# An antibody Fv against a nuclear transport factor 2 family protein

The starting design was an antibody Fv set against a bacterial protein of the nuclear transport factor 2 family, with both of its chains in contact.

Target sequence: MSTVENKKLIQDVFAAWARGDGAAFFNTLADDVRWTVIGSCPVSRTYTSRQQFLEGAAKPLSEKLAGPIQPTVRNVIAEGDSVVVQWDGRATTKAGKPYNNSYCWVMRLENGKVKEGTAYIDTELVSELWRS

Starting design: VH: QVQLQQSDAELVKPGASVKISCKASGYTFTSLNMHWAKQKPEQGLEWIGYINPDIGSTKYNEKFKGKATLTADKSSSTAYMQLNSLTSEDSAVYFCKRNAFDHWGQGTTLTVSS VL: DIQMTQSPASLSVSVGETVTITCRASENIDFYFAWYQQKQGKSPQLLVYATDKLADGVPSRFSGSGSGTQYSLKINSLQSEDFGSYYCQHYYNGVYTFGGGTRLEIK

Predicted starting complex, target first:
């Protein structure tokens, strides 16, 4: 797919997520995706499959939240096979407290799937979730 | 341009089954869930469920489990909804929709009459 | 099961008026809330999502608000193209439930 097509795909995925399809991003991951969460929070590591990422990071995080993260896209930049999304997440913990993180996701696509990705996030906010 | 073209209106007898189609174009069919909704006159809208057209996984409103079966064909970019054991309560307009993106099919009218 | 109670069921108004339609959820749905417009004979169209974010192409005379269990759609300076039916919807925890609808008719 072209750079323009990759950008549109990611924009559509975030918009679907924002409007209630909370699995939309995970569905764009290749089965063998390499997904890295930066830093040293409880979910910081490189996951080497979609299922490994789902079980090791996404599911444990979602179990601490009252509902799915609501994204708001600030910017989308695409070049070559790469798409970079700057976005803010809004959510509420099961205890009723805000969980509002900020993200910069750097993704490389192949054939309409995310093959590699790096999530730059506020890892202290994630660590705080695990401590409460 | 995103388009969802649904199959034509159906007139069927009680106890029968029907399969409504929704052909997608203008986007990558496998990238987004396809939702289905039911609308009866004077009773508004009900969500039926959705399908992930890439892997075939589904989620249903409990009210429609056993009534509706959702499938998808990647090669034709077409989603399907089968409704079983039809009664007059199933008479409605049925819509496919691409998530919350306000891309709805035109609707398929189902009339169940003896 | 989270119920959505929408009011009023119908409203007869003139062009240029300001209207407010309300929806109450039986439980806290946080901000996972949307409004749809449906013109007669047409498919529904998204107006508002995440409580107060306008969908693309929706005029600024529409605004959404609310929190917890109480939500509103406001239409300022109503135009002739705004007549039709309006539906609220929550999408909390992957479940989608519509309100009963409001018919907005020309007086």
């Amino acid at each position: 797919m072209s750079t323009v097509e990759n950008k549109k795909l990611i924009q559509d995925v975030f918009a679907a997520w924002a409007r209630g399809d909370g699995a939309a991003f995970f569905n764009t991951l290749a089965d063998d995706v390499r997904w890295t969460v930066i830093g040293s929070c409880p979910v910081s590591r490189t996951y080497t499959s979609r299922q490994q990422f789902l079980e090791g990071a996404a599911k444990p995080l979602s179990e601490k939240l009252a509902g799915p993260i609501q994204p708001t896209v600030r910017n989308v930049i695409a070049e070559g096979d790469s798409v970079v999304v700057q976005w803010d997440g809004r959510a509420t913990t099961k205890a009723g407290k805000p969980y509002n993180n900020s993200y910069c996701w750097v993704m490389r696509l192949e054939n309409g799937k995310v093959k590699e990705g790096t999530a730059y996030i506020d890892t202290e906010l994630v660590s705080e979730l695990w401590r409460s | 341009q995103v388009q969802l073209q649904q199959s034509d209106a159906e007139l069927v007898k009680p106890g029968a089954s029907v399969k409504i189609s929704c052909k997608a174009s203008g986007y990558t069919f496998t990238s987004l869930n396809m939702h289905w909704a039911k609308q009866k006159p004077e009773q508004g809208l009900e969500w039926i469920g959705y399908i992930n057209p890439d892997i075939g996984s589904t989620k249903y409103n409990e009210k429609f489990k056993g009534k509706a079966t959702l499938t998808a064909d990647k090669s034709s970019s077409t989603a399907y909804m089968q409704l079983n054991s039809l009664t007059s309560e199933d008479s409605a307009v049925y819509f496919c929709k691409r998530n919350a993106f306000d891309h709805w099919g035109q609707g398929t009218t189902l009339t169940v009459s003896s | 099961d989270i119920q959505m109670t929408q009011s009023p069921a119908s409203l007869s108004v003139s062009v240029g008026e300001t209207v407010t339609i309300t929806c109450r959820a039986s439980e806290n749905i946080d901000f996972y809330f949307a409004w749809y417009q449906q013109k007669q004979g047409k498919s529904p169209q998204l107006l508002v999502y995440a409580t107060d974010k306008l969908a693309d192409g929706v005029p600024s005379r529409f605004s959404g608000s609310g929190s917890g269990t109480q939500y509103s759609l406001k239409i300022n300076s109503l135009q002739s193209e705004d007549f039709g039916s309006y539906y609220c919807q929550h999408y909390y925890n992957g479940v989608y439930t519509f309100g009963g609808g409001t018919r907005l008719e020309i007086k």

Numbering ran sequentially along each chain. Binder residues are marked VH or VL, and unmarked residues belong to the target. Structures and binding outcomes alike came from computational prediction, and none was measured.

VH Leu32, VH Asn99 and VH Phe101 lay along a target helix running through Asp12, Ala16 and Arg19. VL Tyr91 and VL Tyr96 covered Gly20 just beyond it, while VL CDR-L1 reached the loop at Pro68 and the strands bearing Gln70 and Arg90. Each variant was compared with the reference, the best design up to that point.

## CDR-H1 and the VL contact surface

With VH Asn33 mutated to Gly in CDR-H1, the predicted binding outlook was strongly negative. The asparagine had only grazed Asp21 and Asn27, whereas glycine made a backbone hydrogen bond to Asp21. The added flexibility of glycine may have cost more than that bond returned.

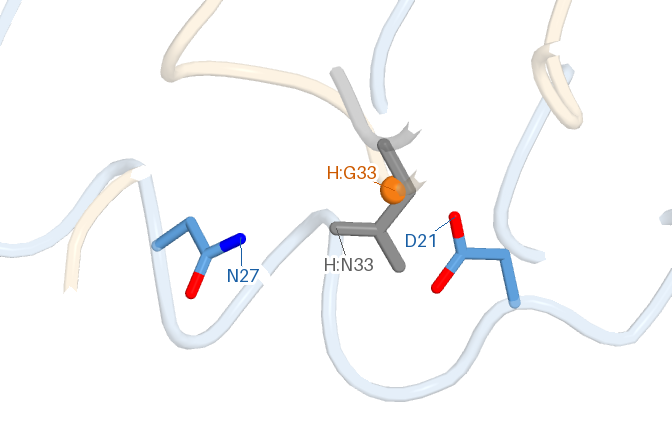
VH Asn33 to Gly near Asp21 and Asn27, with the old side chain gray, the new one orange and target residues blue. The close-ups each come from a single predicted structure, whose polar contacts are dashed; the discussion ignores those that don't recur across predictions.

For VH Ser31 to Asn, in the same loop, predicted binding was higher, and this variant became the reference. Both side chains merely brushed the target near Leu9. Elsewhere, VL Tyr92 lost its packing on Ala66, but VH Asn99 gained hydrogen bonds to Asp21 and the Arg19 backbone, suggesting an indirect benefit.

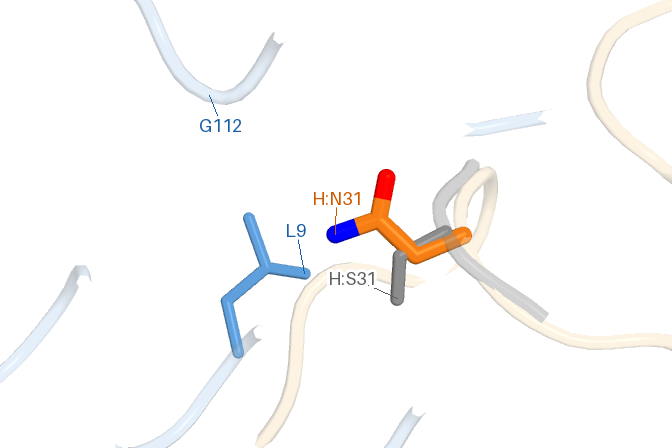
VH Ser31 to Asn, with Leu9 and Gly112.

Following VL Tyr32 to Arg in CDR-L1, the Fv was predicted to bind more strongly, and the mutation was carried forward. Like tyrosine, arginine lay against Gly67 and Pro68 and hydrogen-bonded to the Pro68 backbone. VH Asn33 gained a hydrogen bond to Asp21, while VH Asp54 lost a salt bridge to Lys113. The unchanged local contacts did not explain the gain.

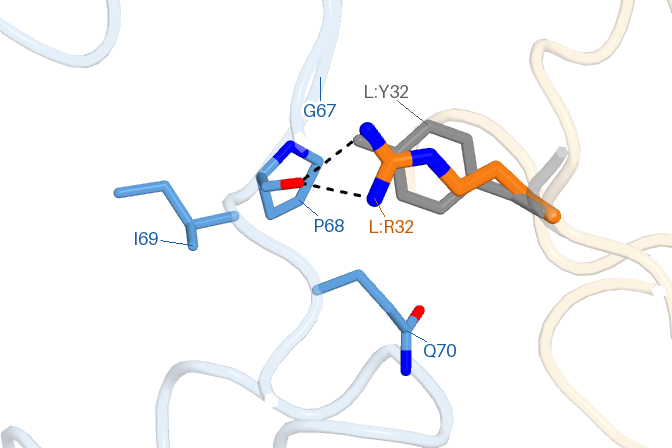
VL Tyr32 to Arg beside Gly67, Pro68 and Gln70.

Against that reference, the variant combining VH Asn33 to Lys with VL Ala50 to Asp, in CDR-L2, was predicted to be a far weaker binder. Lysine traded a hydrogen bond with Asp21 for a salt bridge, and aspartate added another with Arg90. However, VH His35 lost its hold on Asp21. The new ion pairs may not have repaid the cost of shedding water, though neither mutation could be blamed individually.

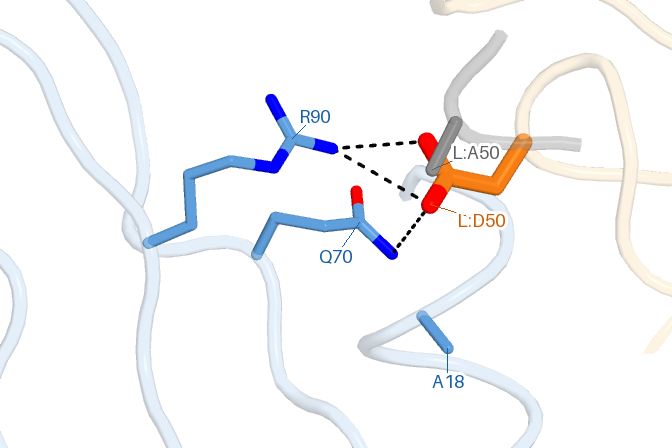
VL Ala50 to Asp, with Ala18, Gln70 and Arg90.

The variant pairing VL Arg32 to Lys with the framework mutation VL Tyr49 to Lys was dropped, its predicted binding much worse. The original residues had rested on the Pro68 loop and on Ala18 and Arg19, respectively. No reliable complex emerged for the variant. Placing a cation beside Arg19 was one plausible, unisolated cause.

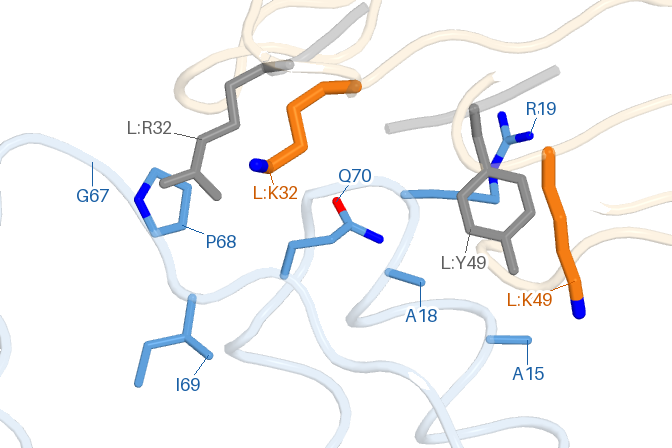
VL Arg32 to Lys and VL Tyr49 to Lys, with target residues including Ala18, Arg19 and Pro68.

## CDR-H3 and the target helix

For VH Ala100 to Val in CDR-H3, the computed outlook was roughly neutral, so the reference stood. Alanine had touched Asp12 and Ala16, while valine kept only Asp12. Some neighboring packing was lost, but VH Asn31 gained hydrogen bonds to Asn27 and Lys113, and the changes apparently balanced.

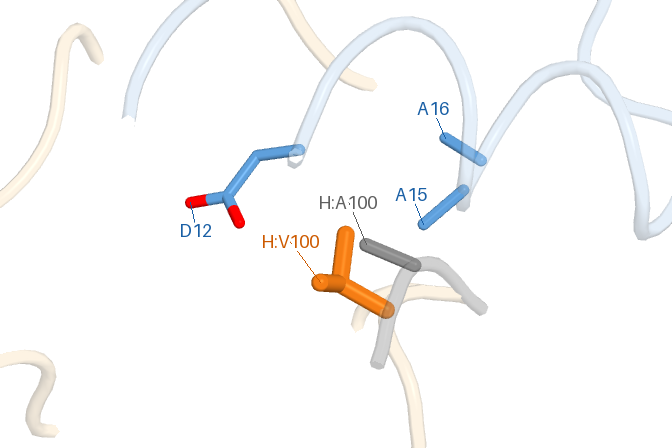
VH Ala100 to Val against Asp12, Ala15 and Ala16.

With VH Asn99 mutated to Asp, modelled binding was much lower. The amide had nestled against Arg19 and Asp21, hydrogen-bonding to the latter. The carboxylate formed a salt bridge with Arg19 but sat close to the negative Asp21, which also lost its bond to VH His35. Repulsion and the loss of a hydrogen-bond donor probably outweighed the ion pair.

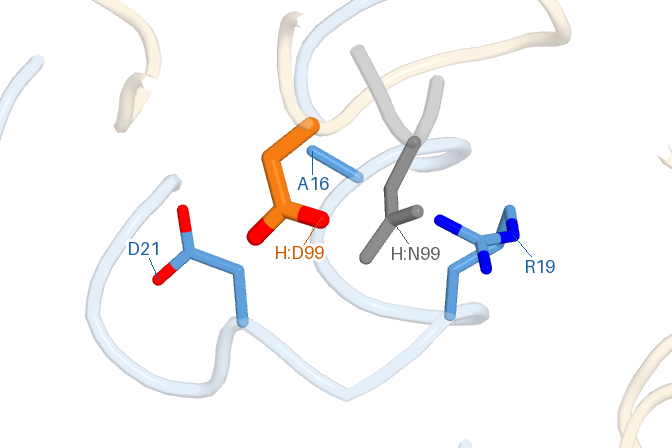
VH Asn99 to Asp, with Ala16, Arg19 and Asp21.

After VH Ala100 to Pro together with the reversion VL Arg32 to Tyr, the Fv was expected to bind far more weakly. Tyrosine preserved the contacts with the Pro68 loop and added Ala66. Proline touched Arg19 in place of Asp12 and Ala16, and VH Asn33 let go of Asp21. This variant alone could not apportion the loss.

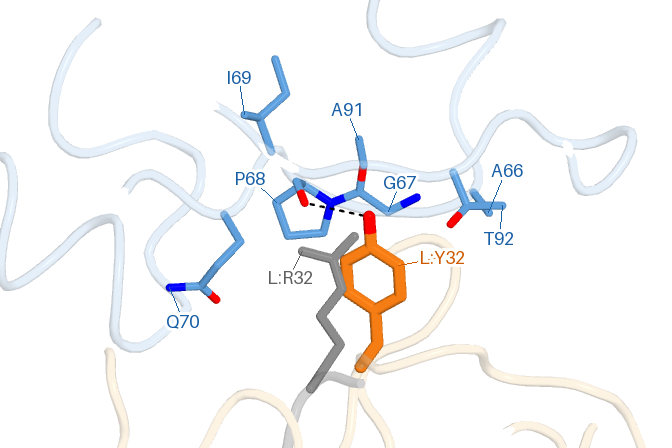
VL Arg32 to Tyr beside the target segment from Ala66 to Gln70.

Compared with the reference, VH Ala100 to Pro on its own was also predicted to give a much weaker binder. Proline met Ala15, Ala16 and Arg19 but left Asp12, while VH Asn99 and VH Phe101 lost packing on Arg19 and Gln11, respectively. Proline was therefore sufficient for a large loss, perhaps because its ring constrained the loop backbone.

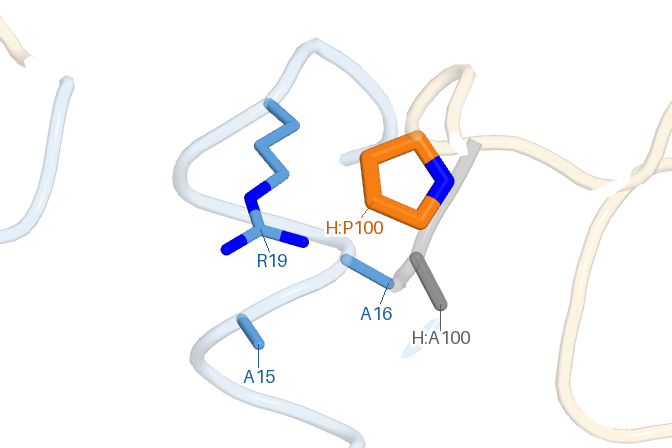
VH Ala100 to Pro near Ala15, Ala16 and Arg19, with the old binder laid onto the new pose.

## Around the Gly20 loop and Asn27

The VL Tyr91 to Met variant, in CDR-L3, was discarded for far poorer predicted binding. Tyrosine had covered Arg19 and Gly20 and hydrogen-bonded to Gln70 and the Ala18 backbone. With methionine, the Fv could not be placed with confidence. A flexible thioether presumably could replace neither the flat ring nor its polar hydroxyl.

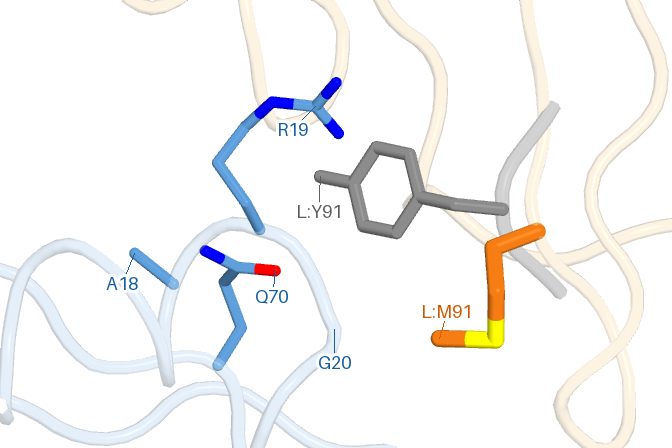
VL Tyr91 to Met near Ala18, Arg19, Gly20 and Gln70, with the variant laid onto the earlier design's pose.

The predicted outlook for VH Asn52 to Glu with VH Asp54 to Thr, both in CDR-H2, was positive, and the pair entered the reference. A hydrogen bond from VH position 52 to Asn27 dwindled to a glancing contact. VH position 54, previously skimming Asn27 and Arg50, made no steady contact. VH Asn31 did settle against Leu9, but the contacts offered no clear explanation, and neither mutation was tested alone.

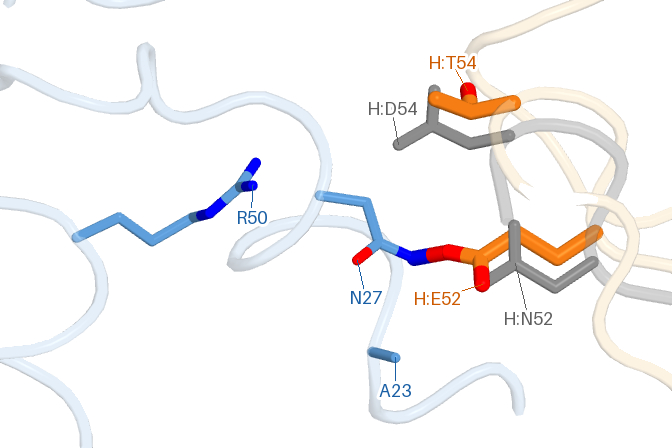
VH Asn52 to Glu and VH Asp54 to Thr, with Ala23, Asn27 and Arg50.

For VH Tyr27 to Ile in CDR-H1 with VL Tyr96 to Glu in CDR-L3, computed binding was sharply lower. Either residue at VH position 27 scarcely reached Asp12. VL Tyr96, by contrast, had lain over Gly20 and hydrogen-bonded to the backbone of Arg19 and Gly20. Glutamate lost these contacts and brought negative charge near Asp21, making it the likelier cause. VH Arg98 also lost its salt bridge to Asp12.

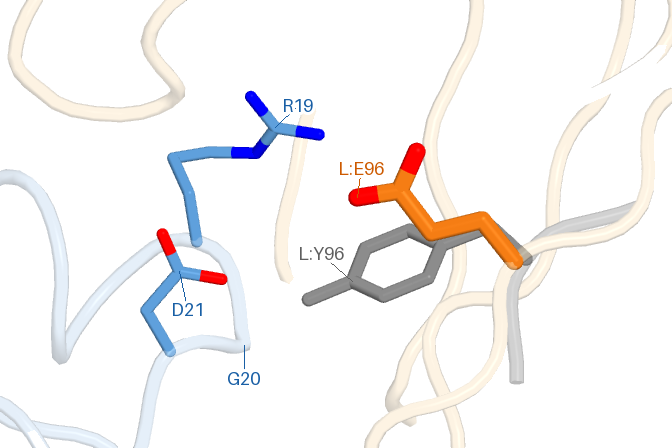
VL Tyr96 to Glu, with Arg19, Gly20 and Asp21.

Following VH Leu32 to Ala in CDR-H1 and VL Tyr96 to Arg, the Fv was predicted to bind much more weakly. Alanine gave up leucine's packing on Asp12 and Val13. Arginine kept a hydrogen bond to the Gly20 backbone and paired with Asp21, but no longer packed on Gly20, and VH Asn33 lost its bond to Asp21. Lost packing may have outweighed the complementary charge, although the two mutations were not separated.

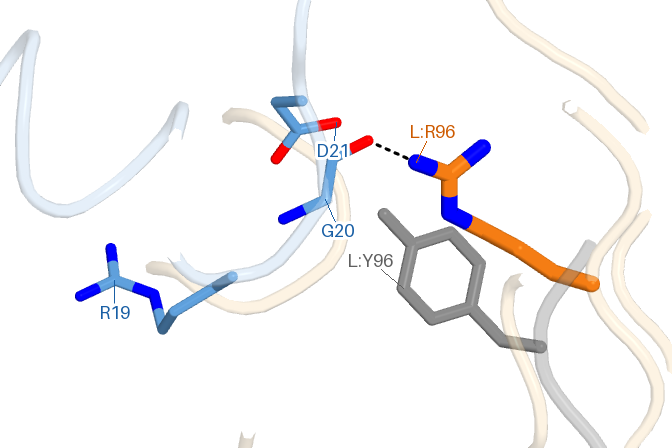
VL Tyr96 to Arg, with Arg19, Gly20 and Asp21.

## CDR-H3 from Gln11 to Asp21

Relative to the reference, VH Asn99 to Phe was expected to be a far weaker binder. The ring still contacted Arg19 and Asp21 but could not reproduce the hydrogen bonds to Asp21 and the Arg19 backbone. Together with the aspartate result, this suggested that the site needed a neutral hydrogen-bond donor.

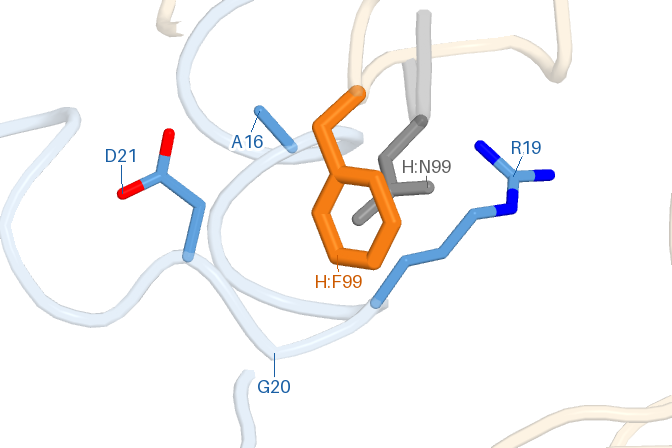
VH Asn99 to Phe among Ala16, Arg19, Gly20 and Asp21.

The variant with VH Ala100 to Trp and VH Phe101 to Trp was set aside, as its modelled binding was much worse. Alanine had fitted against Asp12, Ala15 and Ala16, and phenylalanine against Gln11 and Ala15. No dependable binding mode was found with the two indoles, which may have been too bulky for this close approach to the helix.

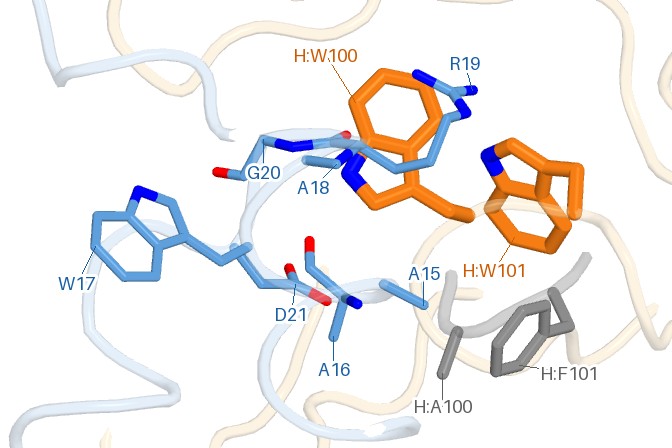
VH Ala100 to Trp and VH Phe101 to Trp beside target residues Ala15 to Asp21, with the variant laid onto the earlier design's pose.

## The interface as a whole

The best design carried VH Ser31 to Asn, VH Asn52 to Glu, VH Asp54 to Thr and VL Tyr32 to Arg. Its interface was modelled with confidence, and its predicted binding far exceeded that of the start.

Final design: VH: QVQLQQSDAELVKPGASVKISCKASGYTFTNLNMHWAKQKPEQGLEWIGYIEPTIGSTKYNEKFKGKATLTADKSSSTAYMQLNSLTSEDSAVYFCKRNAFDHWGQGTTLTVSS VL: DIQMTQSPASLSVSVGETVTITCRASENIDFRFAWYQQKQGKSPQLLVYATDKLADGVPSRFSGSGSGTQYSLKINSLQSEDFGSYYCQHYYNGVYTFGGGTRLEIK

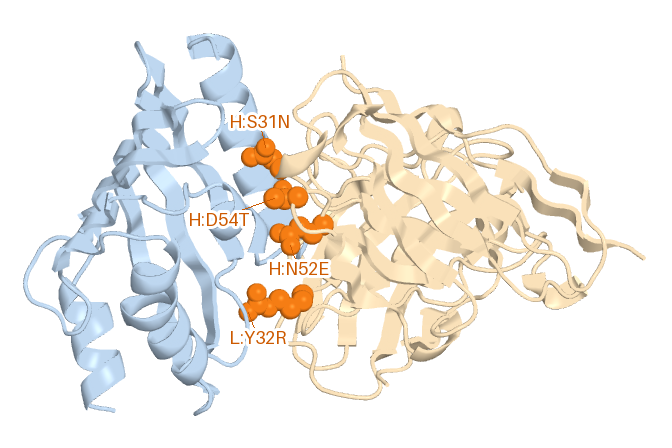
The final complex, with the target pale blue, the binder pale orange and side chains differing from the start as orange spheres.

The predictions favored a binder centered on Arg19, Gly20 and Asp21. Asp21 was best met by neutral hydrogen-bonding side chains, namely VH Asn33, VH His35 and VH Asn99. Tyrosines at VL positions 49, 91 and 96 supplied flat surfaces over Arg19 and Gly20, the latter two adding hydrogen bonds. Along the helix, the preferred arrangement had a small residue at VH position 100, with valine tolerated, and hydrophobic packing from VH Leu32 and VH Phe101. The gains came at the margins, from VH Asn31, VL Arg32 and the CDR-H2 pair.

The predictions disfavored glycine at VH position 33, proline at VH position 100, paired tryptophans in CDR-H3 and replacement of the central tyrosines. They also argued against new charges beside Arg19 and Asp21: every variant that placed one there had much weaker predicted binding, even when it formed a salt bridge.